The target is an ABM domain-containing protein from Porticoccaceae: MIIRLFKAKIHPGKLNSWEEKVEKFSIPWLKEQEGLLEYYPGKPLSDQSRVYSMLSLWESIEVLKKAVGEDWEQVVLLEDEASLVEEASVEHFEFFGAPPAWLDSEA

The starting nanobody, numbered sequentially along its chain: QVQLVESGGGLVQAGGSLRLSCAASGFTISTYWVYWYRQAPGKEREWVAAINSDGSSTRYADSVKGRFTISRDNAKNTVYLQMNSLKPEDTAVYYCNVVYGPGFGGGREYWGQGTQVTVSA

All structures and binding effects described here are computed predictions, not measurements.

Step 1 applies T31S/F104L/E109W to the starting nanobody and is predicted to be harmful. In the binder's CDR3, F104 originally nestles among target F6, W18, V22, S26, L30 and M54, a largely hydrophobic pocket, while E109 rests against target L78. Binder T31, in CDR1, has no stable contact. The variant cannot be placed reliably on the target, so no single replacement can be blamed. The starting design remains the running best.

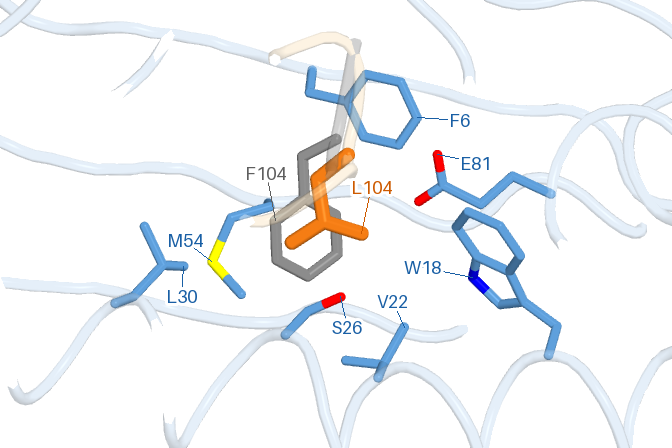
F104L near target F6, W18, L30 and M54, with the old side chain gray, the new one orange and target residues blue. Throughout, dashed lines are the polar contacts of just the one model drawn; some don't hold up in repeat predictions, and the text doesn't count them.

Step 2, Y100F/F104W, gives a large predicted loss. Binder Y100, in CDR3, lies against target W29, K66 and A67 and hydrogen-bonds to the K66 backbone. Phenylalanine lacks the hydroxyl for that bond, and tryptophan may crowd the pocket around position 104. Without a dependable model of the variant, both explanations are inferences.

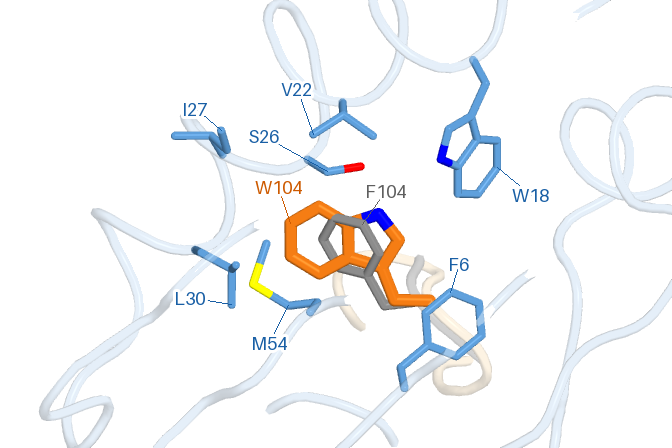
F104W among target F6, W18, I27 and M54.

In step 3, F104P/E109D has a strongly negative predicted effect. The backbone of binder F104 hydrogen-bonds to target R4 and E81. Proline has no amide hydrogen and restricts the backbone, so it may disturb this arrangement, while aspartate shortens position 109 but keeps its charge. No trustworthy complex emerges to test either effect.

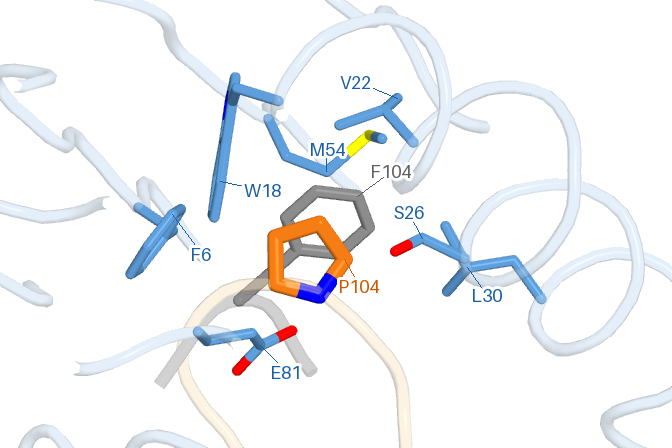
F104P beside target F6, M54 and E81.

Step 4 tries Y35F/Y100D, a predicted loss. At binder position 35 in CDR1, phenylalanine preserves the contact with target F25. Binder D100, however, only grazes target W29 and gives up K66 and A67. That lost packing and hydrogen bonding is the likelier cause, despite a new hydrogen bond from binder framework Y37 to target D80.

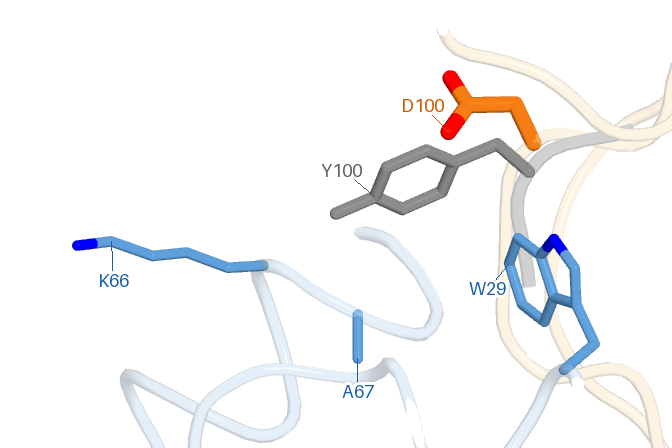
Y100D with target W29, K66 and A67.

Step 5, S57Y/G106K, is predicted to be harmless, with no clear gain. Binder Y57 in CDR2 newly reaches target K24 and P28. In CDR3, K106 keeps glycine's backbone hydrogen bond to target V76 and adds a salt bridge to target D71. Meanwhile, binder R59 loses its bond to target K24, and binder P102 leaves target L30 and V68. The gains and losses may cancel, and neither replacement is kept.

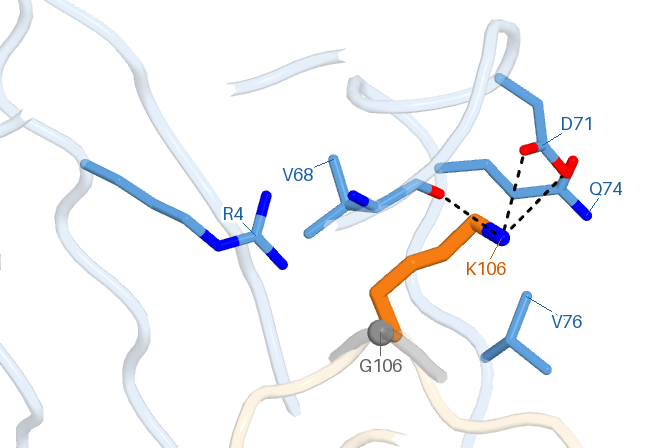
G106K near target V68, D71 and V76.

Step 6 introduces G103E/F104T/G106F, and the predicted loss is large. The variant has no reliable binding mode. Binder G103 lies close to target E81, so a glutamate there could be repelled. Threonine also offers the pocket less hydrophobic surface, and removing two glycines may restrict the loop.

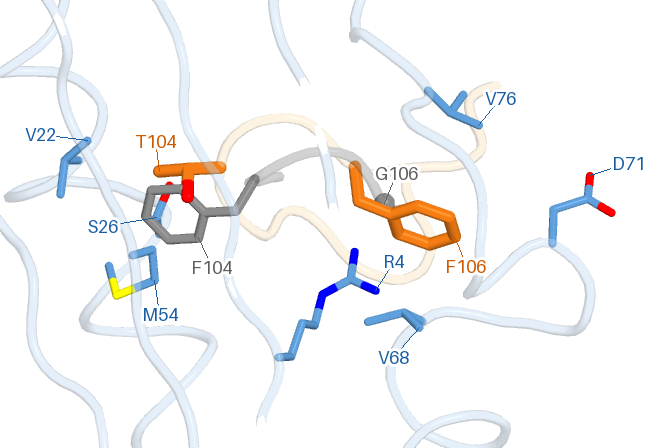
F104T and G106F with target R4, M54, V68 and V76.

Step 7, Y100F/G101D, is predicted to be very harmful. Binder G101 only brushes target W29 and A67, and aspartate may force a charge against this nonpolar surface. The hydroxyl at binder position 100 disappears again too, and the model is too uncertain to separate the two effects.

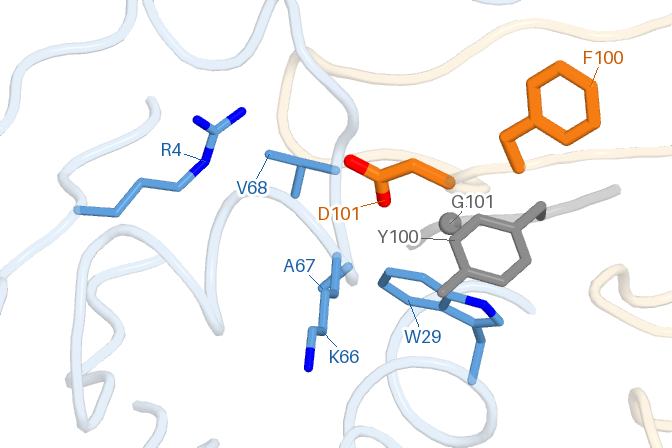
Y100F and G101D near target W29, K66 and A67.

For step 8, F104N/G106W/E109D, the predicted effect is strongly negative. Asparagine brings a polar amide to the binder's pocket position, and tryptophan adds bulk where the loop backbone meets target V76. Either could be costly, as could the shorter acid at 109, but there is no credible complex to inspect.

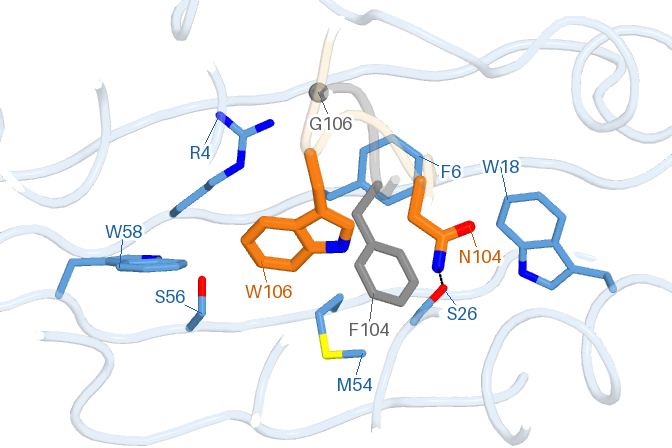
F104N and G106W among target R4, F6, M54 and W58.

Step 9 makes Y100R/F104L and is predicted to be helpful. Binder R100 stays against target W29 but lacks tyrosine's contacts with K66 and A67. Binder L104 keeps the backbone bond to target R4 and now sits against target W29, L30, W58 and V68. The backbone bond to target E81 passes to binder G103, and binder R108 forms a salt bridge with target D71.

The loop appears to settle differently around leucine, which is smaller but still hydrophobic. Since F104L is also part of the loss in step 1, its partners evidently matter, and neither replacement earns sole credit. Both are carried forward in the new running best.

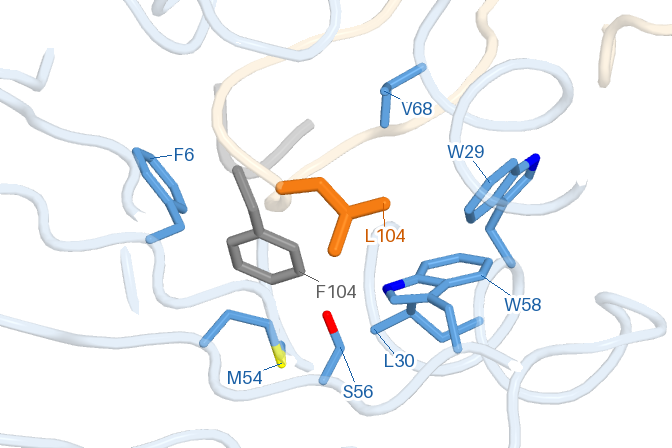
F104L with target W29, L30, W58 and V68.

Step 10 adds G105T/G107S, for a large predicted loss. These binder glycines work through their backbones: G105 hydrogen-bonds to target R4 and V76, and G107 to target V68. Glycine permits tight approaches and unusual backbone angles, which side chains may prevent, although the variant's position is too uncertain to confirm this.

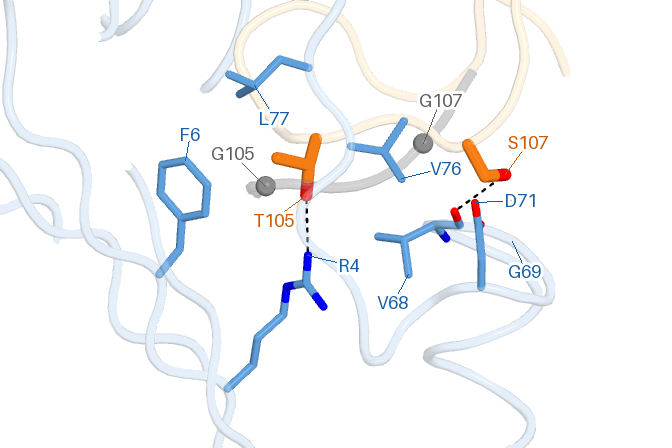
G105T and G107S beside target R4, V68 and V76.

Step 11, P102F/R108H, has a negative predicted effect. Binder F102 touches target F25, S26, W29 and L78 but lacks proline's backbone hydrogen bond to S26. Binder H108 trades the salt bridge with target D71 for hydrogen bonds to D71 and the V68 backbone. Broader packing perhaps fails to repay the loss of proline's rigidity or arginine's charge.

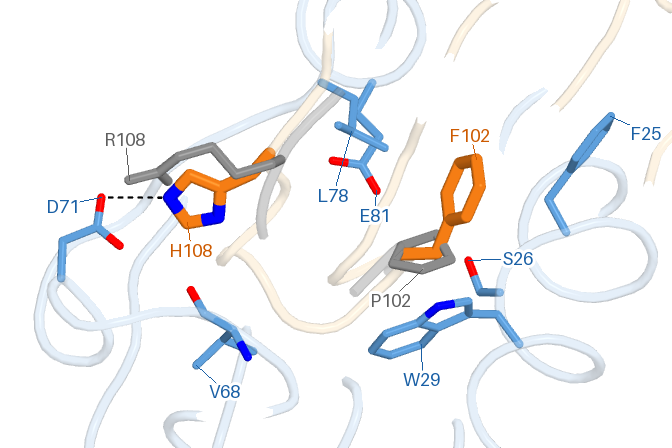
P102F and R108H with target F25, W29, D71 and L78.

Step 12 tests N52K/G103T and is predicted to be very harmful. Binder N52, in CDR2, hydrogen-bonds to target E32, so lysine looks electrostatically reasonable, though it may be too long. Branched threonine could distort the turn where binder G103 bonds to target E81. With no convincing placement of the variant, the cause stays open.

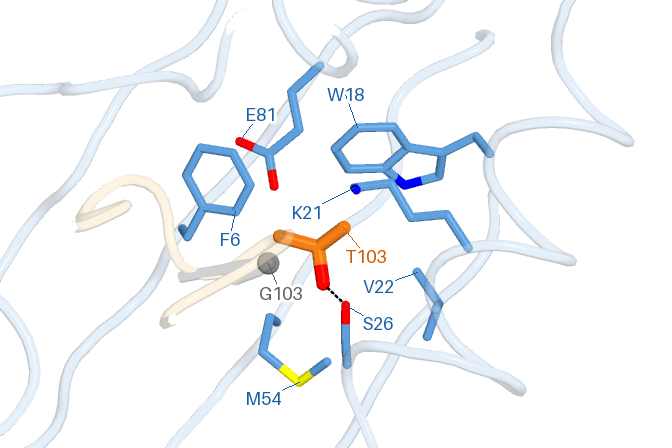
G103T near target K21, V22, S26 and E81.

Step 13, R100E/P102Y/L104F, brings a large predicted loss. It reverses the charge at binder position 100, removes the proline beside target S26 and W29, and restores the original pocket residue. No reliable complex results. Because F104 is accommodated in the starting design, suspicion falls more on the other replacements or on the combination.

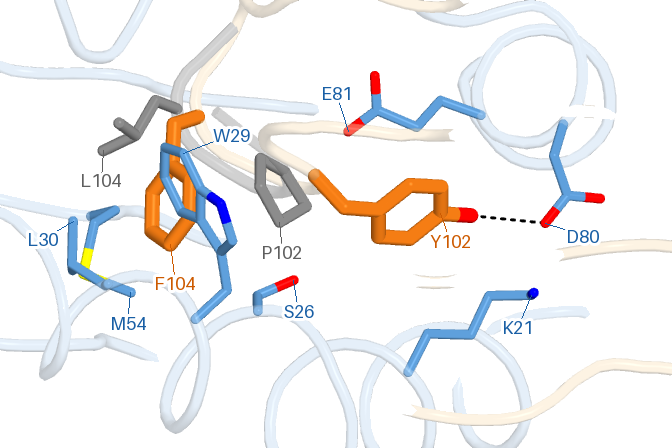
L104F and P102Y among target S26, W29, L30 and E81.

In step 14, R100E/G101D/L104F has a strongly negative predicted effect. Adjacent acids now occupy the binder segment that lay against target W29. They may suit neither that aromatic surface nor the nearby acidic target loop carrying E70 and D71. This fits steps 4, 7 and 13, although the variant supplies no dependable contacts.

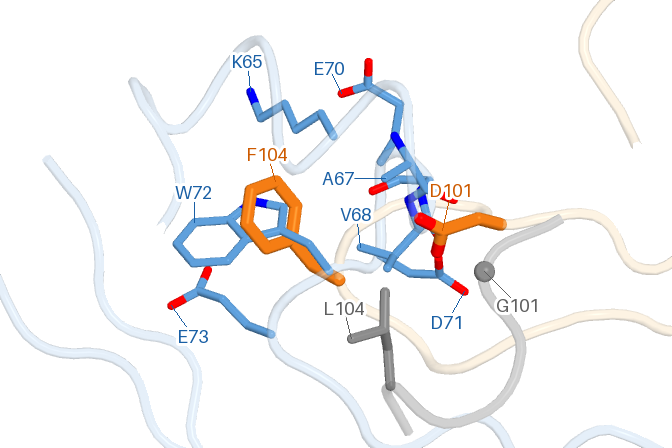
L104F and G101D, with the two designs superimposed, near target A67, V68, E70 and D71.

Step 15, T31S/G101A/E109W, gives a large predicted gain. Binder A101 now rests on target W29, which glycine only skimmed, suggesting that a methyl group fits well here. Neither S31 nor W109 of the binder holds a stable contact, but replacing E109 removes a negative charge near target E79 and D80. Elsewhere, binder W33 gains packing with target F25 and a hydrogen bond to E32, and binder Y35 reaches target L78.

Better packing and less repulsion are both plausible, and neither is isolated. Notice that this design contains every replacement from step 1, differing from that variant only by Y100R/G101A. A losing combination therefore need not rule out its members. All three replacements join the running best.

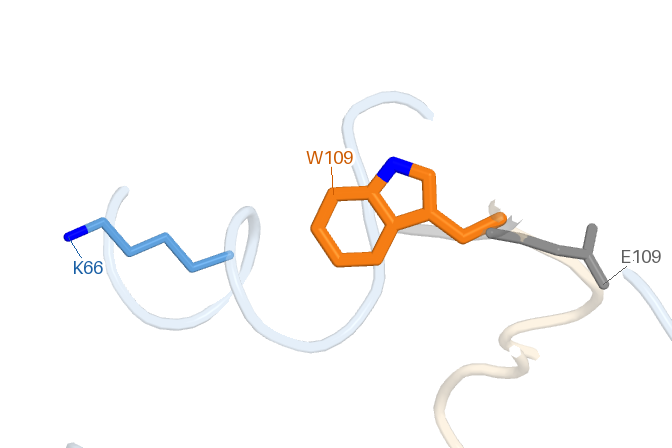
E109W, with the two designs superimposed, near target K66.

Step 16, R100K/L104I/G105P, is predicted to be very harmful. In the running best, binder R100 lies against target V68 and G69 and forms a salt bridge with D71, while binder L104 contacts target S26, W29, L30 and M54. Lysine and isoleucine keep the chemistry but change the shape. Proline is more drastic and could break the backbone pairing of binder G105 with target V76. The variant cannot be positioned with confidence, so blame remains unassigned.

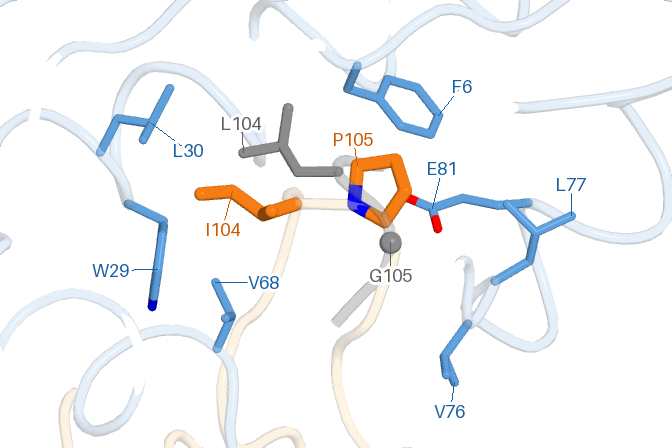
L104I and G105P with target W29, L30, V68 and V76.

The overall best comes from step 15 and carries T31S/Y100R/G101A/F104L/E109W, a large predicted gain over the start: QVQLVESGGGLVQAGGSLRLSCAASGFTISSYWVYWYRQAPGKEREWVAAINSDGSSTRYADSVKGRFTISRDNAKNTVYLQMNSLKPEDTAVYYCNVVRAPGLGGGRWYWGQGTQVTVSA

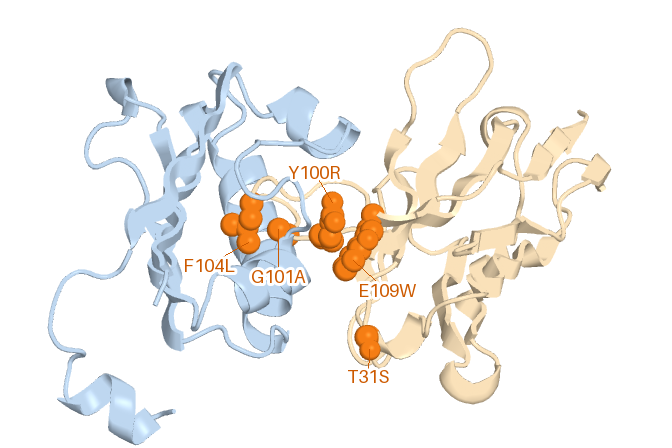
The whole final complex, with the target pale blue, the binder pale orange and side chains that differ from the start as orange spheres.

Against this target, the predictions favor a CDR3 that combines a hydrophobic anchor with close backbone contact. Binder position 104 supplies the anchor, best modelled as leucine alongside R100, although phenylalanine is also accommodated. A small nonpolar A101 and a rigid P102 cover target W29. Glycines at binder positions 103, 105 and 107 let the backbone hydrogen-bond to target E81 and V76.

Around that core, the favored binder complements the target's acids: R100 pairs with target D71, R108 pairs with target E79, and position 109 is uncharged, with no evidence that it must be tryptophan. Binder aromatics W33, Y35 and W47 cover target F25. Binder W33, N52 and S53 hydrogen-bond to target E32, and binder Y37 to target D80.

The predictions disfavor designs with acids at binder positions 100 or 101, aromatics at 102, a polar residue, proline or tryptophan at 104, or replacements for the glycines at 103, 105 and 107. Since every step changes several residues, these are patterns across combinations rather than verdicts on single side chains.